# Designing a minibinder for a tRNA-intron lyase

The target is a tRNA-intron lyase from Lamiales.

Target sequence: MAPRWKGKAAEAKAFAEPMSKIVSRLRSSLTESNSQGLLSGCSVLLAAGPEQTELFNHACFGRPVITSEKDKQWFQLSLEESLYLCSVMKCIKIVGENKCVKDEEQLWHYMTSKRAGFPILFKAYSHLRMKNWVVRAGSQYGVDFVAYRHHPALVH

Starting binder: NQEILEKTDEKLVKLLDKIDEMAEEMEKEDEEREKVMEIEEGGKPLIYLYPFIRKDKGTGNVIIYLKIKIKN

A model of the two together, with the target as the first chain:
Amino acid sequence: MAPRWKGKAAEAKAFAEPMSKIVSRLRSSLTESNSQGLLSGCSVLLAAGPEQTELFNHACFGRPVITSEKDKQWFQLSLEESLYLCSVMKCIKIVGENKCVKDEEQLWHYMTSKRAGFPILFKAYSHLRMKNWVVRAGSQYGVDFVAYRHHPALVH
Amino acid sequence: NQEILEKTDEKLVKLLDKIDEMAEEMEKEDEEREKVMEIEEGGKPLIYLYPFIRKDKGTGNVIIYLKIKIKN
């Protein structure tokens, strides 16, 4: 007896789950752990536990950062991703280098000064996420965003 | 000022909704769709949206590539 499809079938089933459920679970997990992101330059760094790592990957929030630490995974979030999680999903707080939490007005001012056209870019990002698109950075394609109806691992 | 910003936001949401509609129409087997969309104020374009939308034949996944240009 050889389950030839087990690995591939299980992976396909996991990626077929509605994006709204994956994002809802991520929101709950980040809220429960009182997650904080560290704002630096044009990105936010956030440490994730094992469950959150899976949810970040499945919802395509951020990029994993390669470190020597094995017991937690760091993610680098774009300004749009971090503000969406902070202001729309209300599941993370964002702190500066002085460890002080920045409120939404402070974040908006900072991010607008750091990224040309940020208000419009964030509104587009937020709209797509609210419509349950998987939204990735698009710089590899010379665009601002690439949005997928389903997880990009289902694009071959 | 504030009134102008609110009207720009309303126009942006309408254009983003149009992009969603174009993506939904891809279920009708369109391979690619591309369109330039503009938001104007005082007769001058301020924001350009360049969506390029395709459907992956192997998986049926729909993909939007979105470029946004903002002028002074």

All structures and binding effects described here are computed predictions, not experimental measurements.

## The binder's first helix and loops

Q: Binder Thr8, in helix 1, has no lasting contact with the target. After p.Thr8Ile, does predicted binding go down?

A: No, it goes up, and this becomes the working design. Ile8 only grazes target Ile120, so the benefit may come from a more hydrophobic surface at the edge of the interface.

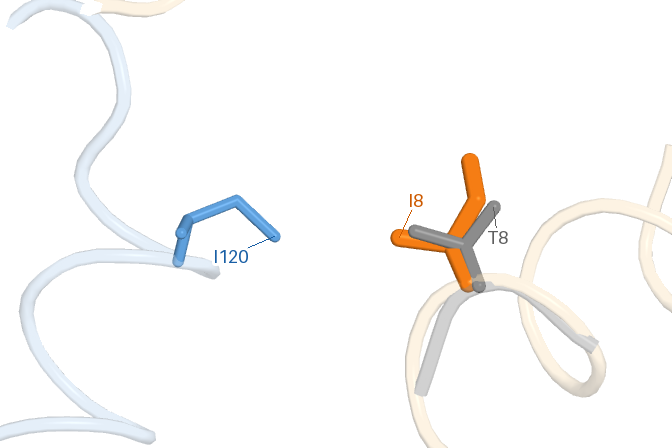
The p.Thr8Ile mutation near target Ile120, with the old side chain gray, the new one orange and the target blue. Only one of the repeated predictions is pictured each time, with dashes for its possible hydrogen bonds; the text counts only contacts that most of the models share.

Q: In helix 1, Asp9 forms a salt bridge with target Lys123, and Asp20 hydrogen-bonds to target His127 and Trp133. Will the target be bound less tightly after p.Asp9Gln and p.Asp20Glu?

A: No, more tightly, by prediction, and both mutations are kept. Gln9 trades the salt bridge for a hydrogen bond to the backbone of target Pro119. Glu20 keeps the hydrogen bonds, lies against target Trp133 and pairs with target Lys131. Binder Leu5, Leu12 and Asp17 also gain contacts. Both new residues suit helices better than aspartate and may seat this one better, but neither can be credited alone.

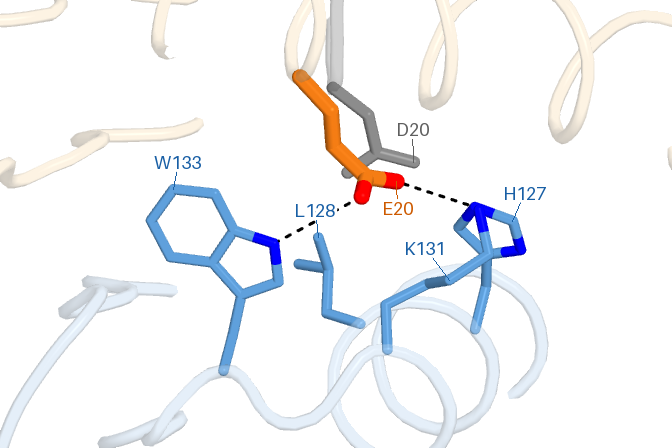
The p.Asp20Glu mutation with target His127, Leu128, Lys131 and Trp133.

Q: Binder loop residues Asp30 and Lys71 make no sustained target contact. Judge the design with p.Asp30Glu and p.Lys71Leu: does binding drop?

A: No, predicted binding climbs, and both join the working design. Neither new residue engages the target. Elsewhere, binder Val13 and Asn61 gain contacts with target His127 and Leu154, respectively, while binder Glu20 loses its hydrogen bond to that histidine. These shifts do not clearly explain the gain.

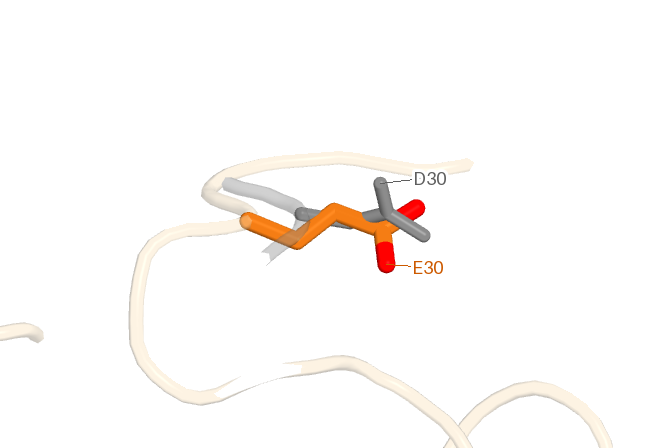
The p.Asp30Glu mutation, with no target residue near enough to draw.

## The pairing strand and the helix

Q: In binder strand 3, Ile63 rests on target Tyr148 and Val155, and Tyr65 on target Tyr141, Val143 and Val146. Would p.Ile63Lys with p.Tyr65Thr make a stronger or a weaker candidate?

A: Neither; it is predicted to be equivalent, and the working design stays. Lys63 touches target Val146 and Tyr148, while Thr65 no longer reaches target Tyr141. Lysine's hydrocarbon stem and threonine's liking for strands may preserve enough of the fit.

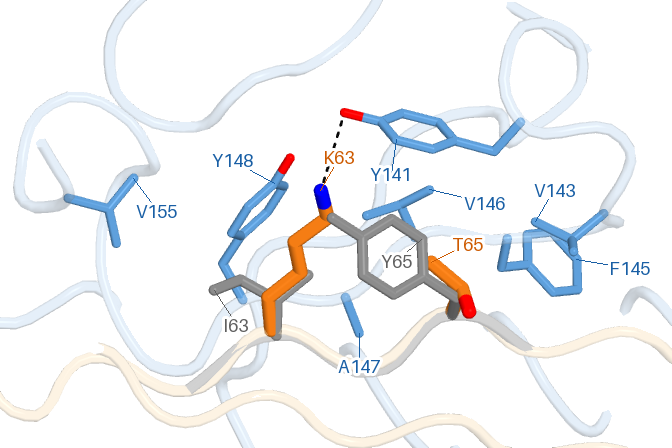
The p.Ile63Lys and p.Tyr65Thr mutations with target Tyr141, Val143, Val146, Tyr148 and Val155.

Q: Binder Leu16, in helix 1, contacts target Ala124 and His127; Leu66, in strand 3, pairs its backbone with target Asp144 and Phe145. Would you expect p.Leu16Ile and p.Leu66Met to help engagement?

A: No, modelled engagement seems unaffected, and neither is kept. Ile16 retains both contacts and adds target Leu128, while Met66 retains the backbone bonds. Similar hydrophobic side chains probably do the same jobs.

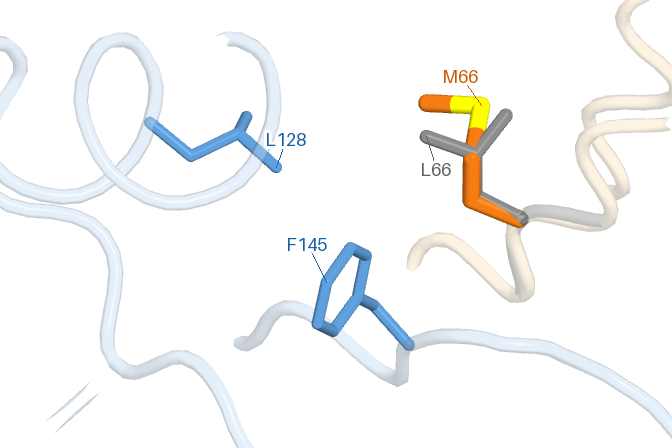
The p.Leu66Met mutation beside target Leu128 and Phe145.

Q: Binder Glu20 lies against target Lys131 and Trp133. Ile68, in strand 3, touches target Leu121 and makes a backbone hydrogen bond to target Asp144. How do p.Glu20Leu and p.Ile68Arg affect the thermodynamic favourability of binding?

A: It is predicted to go down sharply, and both are discarded. Leu20 keeps its neighbours and adds target Leu128. Arg68 keeps the backbone bond but leaves target Leu121 for Ala116, and binder Lys67 loses its salt bridge to target Asp144. A charge at a hydrophobic site is a plausible cause, though the mutations are not separated.

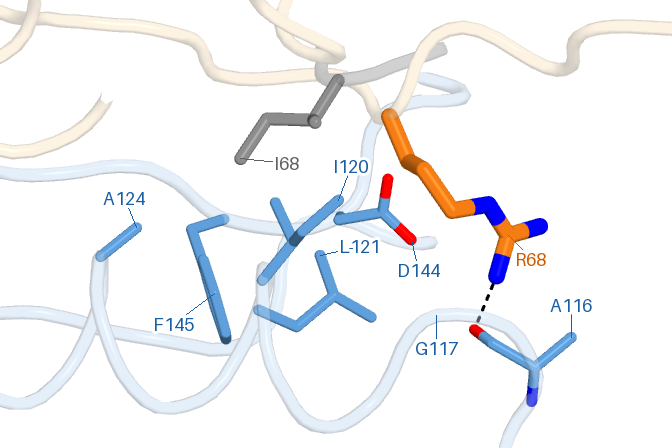
The p.Ile68Arg mutation among target Ala116, Ile120, Leu121 and Asp144.

Q: Binder Ile70, in strand 3, sits against target Gly117 and Ile120. After p.Ile70Leu, does binding go down?

A: No, predicted binding stays level, and the working design keeps isoleucine. Leu70 reaches the same residues, suggesting that the exact branching matters little here.

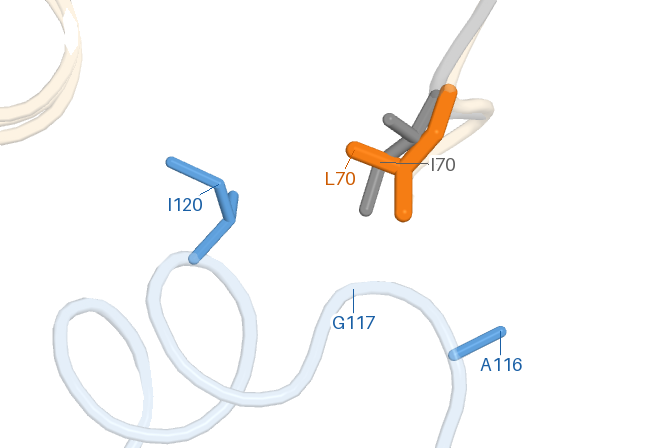
The p.Ile70Leu mutation with target Ala116, Gly117 and Ile120.

## The helix face at target His127, Lys131 and Trp133

Q: Binder Glu20 contacts target Lys131 and Trp133, while loop residue Glu30 has no regular partner. Will the target be bound less tightly after the reversions p.Glu20Asp and p.Glu30Asp?

A: Yes, less tightly in the prediction, so both glutamates stay. Asp20 hydrogen-bonds to target His127 and Trp133, yet binder Leu12, Val13 and Asp17 each lose a contact. Aspartate may gain local bonds at the expense of the whole helix's fit, although position 30 could also contribute.

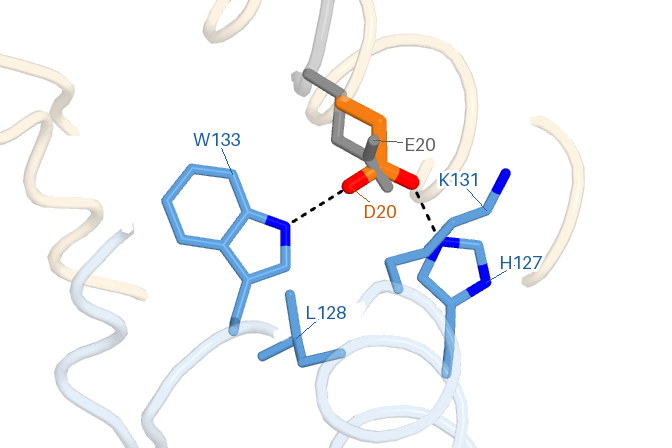
The p.Glu20Asp mutation with target His127, Lys131 and Trp133.

Q: Binder Leu16 meets target Ala124 and His127 from within helix 1. Judge the p.Leu16Pro design: does binding drop?

A: Yes, computed binding drops steeply, and leucine stays. Pro16 touches target His127, Leu128 and Lys131, while binder Gln9, Leu12 and Val13 lose contacts. Proline lacks the amide hydrogen that a helix needs, so it probably distorts this binding face.

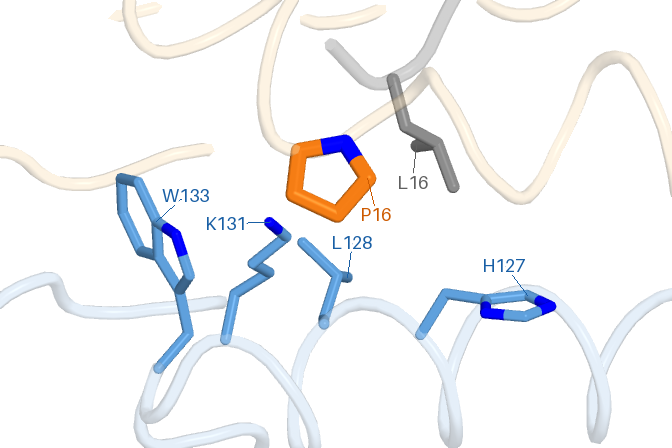
The p.Leu16Pro mutation near target His127, Leu128 and Lys131, with the old binder laid onto the new pose.

Q: Binder Glu20 extends along target Lys131 and Trp133. Would p.Glu20Ala make a stronger or a weaker candidate?

A: Neither; predicted binding seems equivalent, and the mutation is not adopted. Ala20 touches only target Trp133. Glutamate's length and charge therefore appear dispensable. What it shares with alanine, and aspartate lacks, is a strong preference for helices.

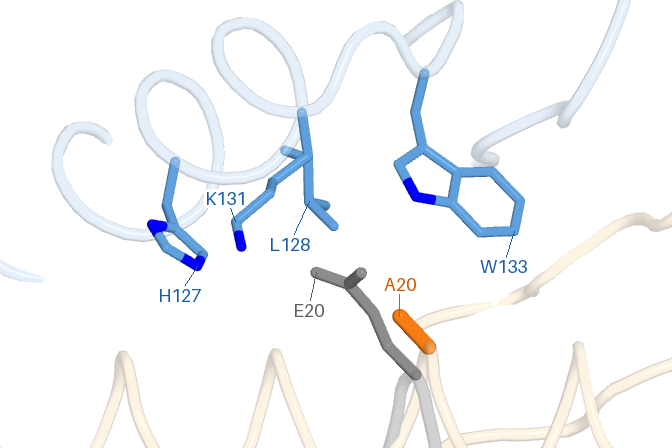
The p.Glu20Ala mutation facing target His127, Lys131 and Trp133.

Q: Binder Asp17, in helix 1, hydrogen-bonds to target His127 and forms a salt bridge with target Lys131. Would you expect p.Asp17Tyr to help engagement?

A: No, predicted engagement is about the same, so aspartate remains. Tyr17 leans on target His127, which regains a hydrogen bond from binder Glu20. These contacts may offset the lost polar ones.

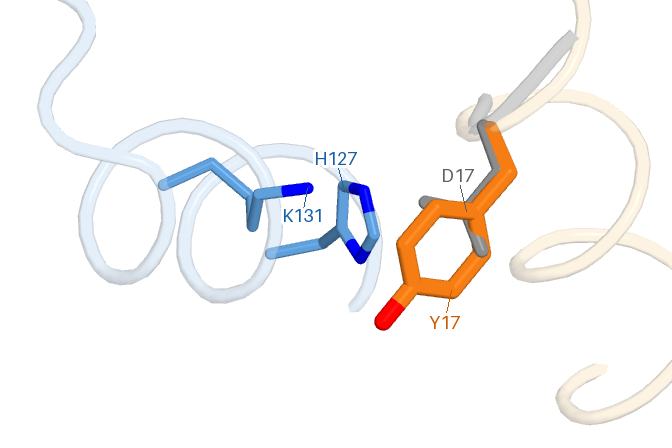
The p.Asp17Tyr mutation beside target His127 and Lys131.

## The target's terminal loop and adjoining strand

Q: Binder Asp56, in strand 2, touches target Val155 and bonds to the backbone of target His156. Asn61, in strand 3, hydrogen-bonds to the target backbone at Arg149, His150, His151 and Leu154. How do p.Asp56Thr and p.Asn61His affect the favourability of binding?

A: Computed favourability falls a long way, and neither is kept. Thr56 bonds to the backbone of target Val155. His61 touches target His150 and Val155 but makes none of asparagine's hydrogen bonds, and binder Val62 loses its backbone pairing with target Arg149. A bulky ring probably cannot replace the small amide, though Thr56 may share the blame.

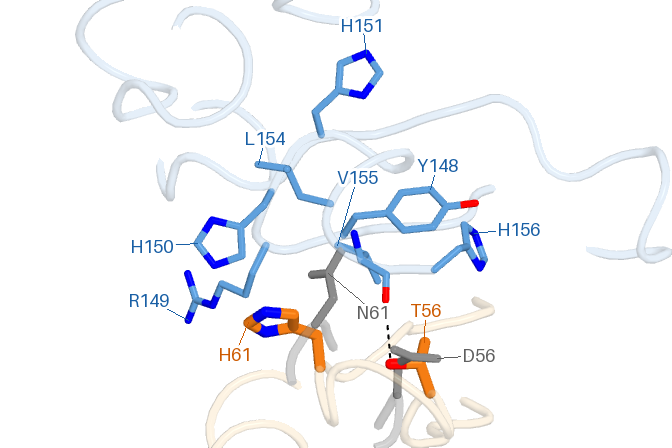
The p.Asn61His and p.Asp56Thr mutations with target Arg149, His150, His151, Leu154, Val155 and His156.

Q: In binder strand 2, Ile47 contacts target Ile120, and Asp56 contacts target Val155 and His156. After p.Ile47Met and p.Asp56Ser, does binding go down?

A: No, it is predicted to stay level, and the working design is unchanged. Met47 still reaches target Ile120, while Ser56 only brushes the target loop. Asp56 thus seems replaceable, which points toward position 61 as the likelier cause of the previous loss.

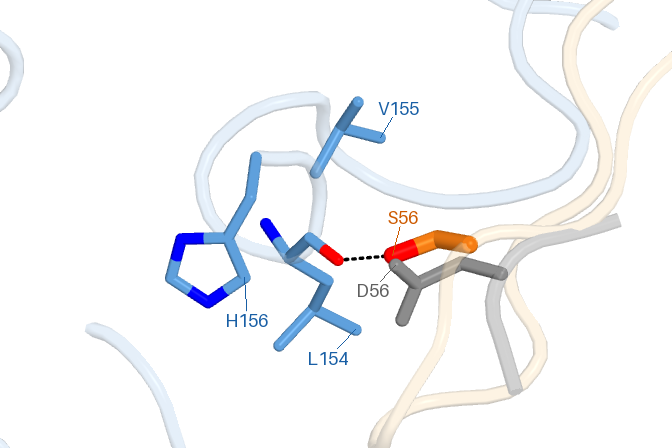
The p.Asp56Ser mutation near target Leu154, Val155 and His156.

Q: Binder Arg54, in strand 2, just skims target Val155. Ile64, in strand 3, rests on target Trp133 and pairs its backbone with target Ala147. Will the target be bound less tightly after p.Arg54Phe and p.Ile64Leu?

A: Yes, far less tightly as modelled, and both are dropped. Phe54 finds no lasting contact, and Leu64 keeps the old ones while pressing on target Ala147. In the binder's helix, Asp17 loses its salt bridge and Glu20 leaves target Trp133. Either mutation may alter how helix and sheet fit together, but the contacts do not explain so large a loss.

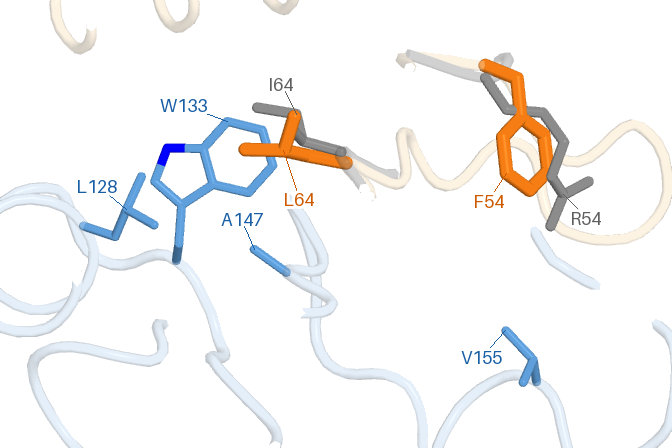
The p.Ile64Leu and p.Arg54Phe mutations with target Leu128, Trp133, Ala147 and Val155.

Q: Binder Leu66 makes backbone hydrogen bonds with target Asp144 and Phe145. Judge p.Leu66Met on its own: does binding drop?

A: No, predicted binding holds steady, and leucine stays. Met66 makes the same bonds, suggesting that this position works mainly through its backbone.

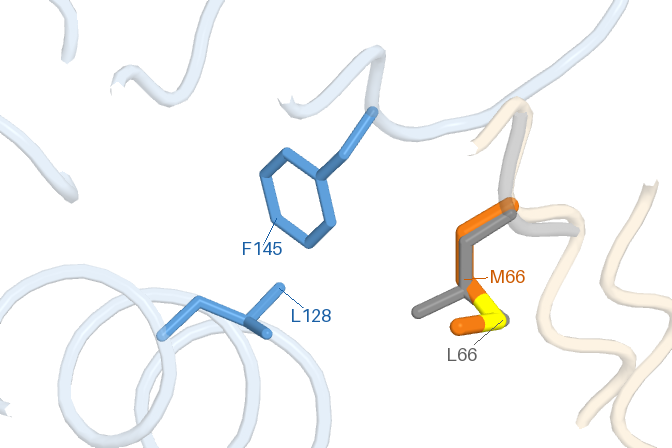
The p.Leu66Met mutation with target Leu128 and Phe145.

Q: Binder Gly58, in a loop, makes only glancing contact with target His156. Would p.Gly58Met make a stronger or a weaker candidate?

A: Neither; the two are predicted to bind about equally, and glycine remains. Met58 settles against target His156, but a contact at the tip of the target chain probably adds little.

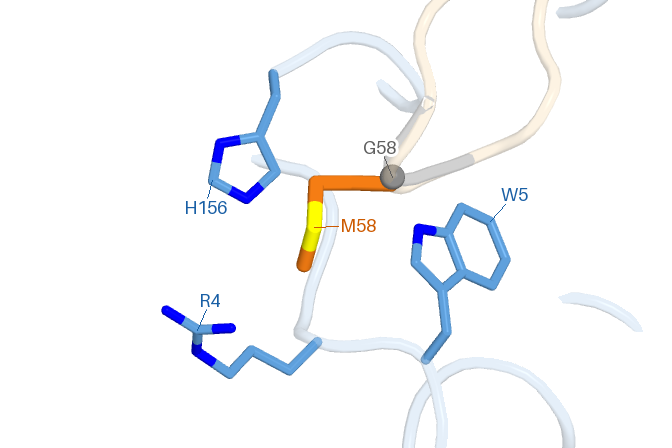
The p.Gly58Met mutation near target Arg4, Trp5 and His156.

## The helix and sheet together

Q: Binder Leu16 touches target Ala124 and His127, and binder Ile63 touches target Tyr148 and Val155. Would you expect p.Leu16Gln and p.Ile63Phe to help engagement?

A: No, they are predicted to hinder it severely, and neither is adopted. The binder cannot be placed reliably on the target, so no new contacts can be read. A polar group on the helix's hydrophobic face, a crowding ring on the strand, or both could be responsible.

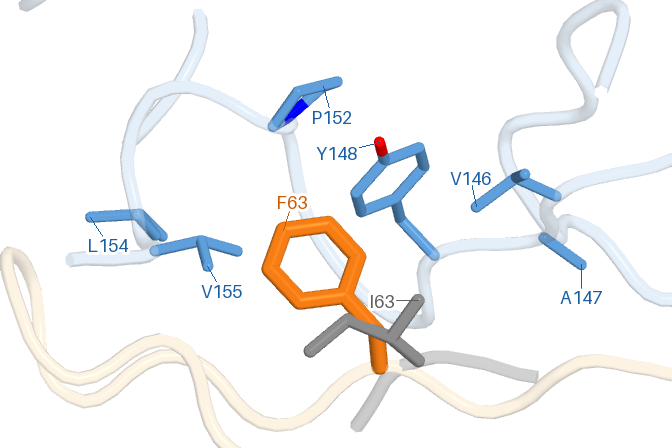
The p.Ile63Phe mutation near target Val146, Tyr148 and Val155, with the variant laid onto the earlier design's pose.

Q: Binder Glu20 rests against target Lys131 and Trp133, and binder Arg54 grazes target Val155. How do p.Glu20Lys and p.Arg54Glu affect the favourability of binding?

A: Predicted favourability goes down greatly, and the working design stands. Lys20 keeps the same neighbours, and Glu54 has no stable contact. Binder Asp17 loses its salt bridge to target Lys131, and binder Asp56 lets go of target His156, although binder Glu27 pairs with target Arg149. Repulsion between the two lysines is plausible, but both designs that replace Arg54 fare badly, so that residue may matter too.

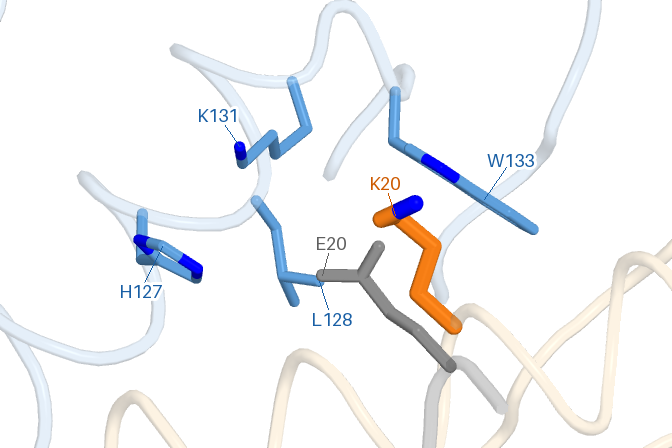
The p.Glu20Lys mutation with target His127, Leu128, Lys131 and Trp133.

## The whole interface

The best design carries p.Thr8Ile, p.Asp9Gln, p.Asp20Glu, p.Asp30Glu and p.Lys71Leu. It is predicted to bind far better than the starting binder, with a confidently modelled interface.

Final binder: NQEILEKIQEKLVKLLDKIEEMAEEMEKEEEEREKVMEIEEGGKPLIYLYPFIRKDKGTGNVIIYLKIKILN

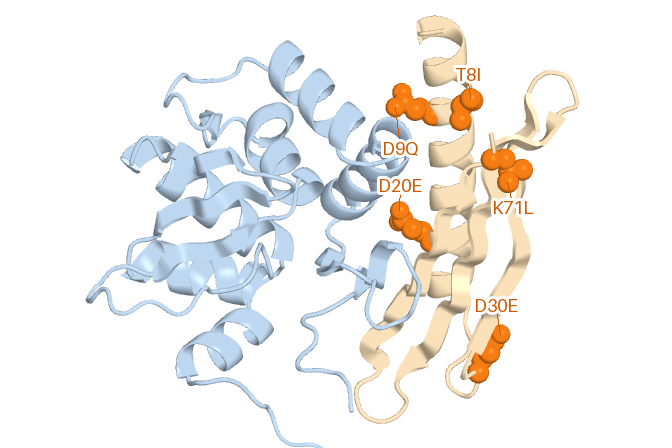
The final complex, with the target pale blue, the binder pale orange and the side chains that differ from the start as orange spheres.

The predictions favour a binder strand whose backbone, at positions 62, 64, 66 and 68, bonds to the target between Asp144 and Arg149. They favour a small amide, binder Asn61, for gripping the backbone of the following target loop. Hydrophobic side chains at binder positions 12, 16, 47, 68 and 70 cover the target helix around Ile120, Leu121 and Ala124, and isoleucine is preferred to threonine at position 8.

Along the binder's helix, the predictions favour good helix formers: glutamine at 9, and glutamate or alanine at 20. Conservative hydrophobic swaps are tolerated at 16, 47, 66 and 70, as are the larger changes to Tyr17, Ser56, Met58, Lys63 and Thr65, all without predicted gain. Binder Glu30 and Leu71 are favoured as a pair, for reasons the contacts leave open.

The clearest thing to avoid is proline at binder position 16. The predictions also disfavour designs carrying Gln16, Asp20, Leu20, Lys20, His61, Phe63, Leu64 or Arg68, or lacking Arg54, but each of these warnings comes from paired mutations and cannot be pinned on one residue.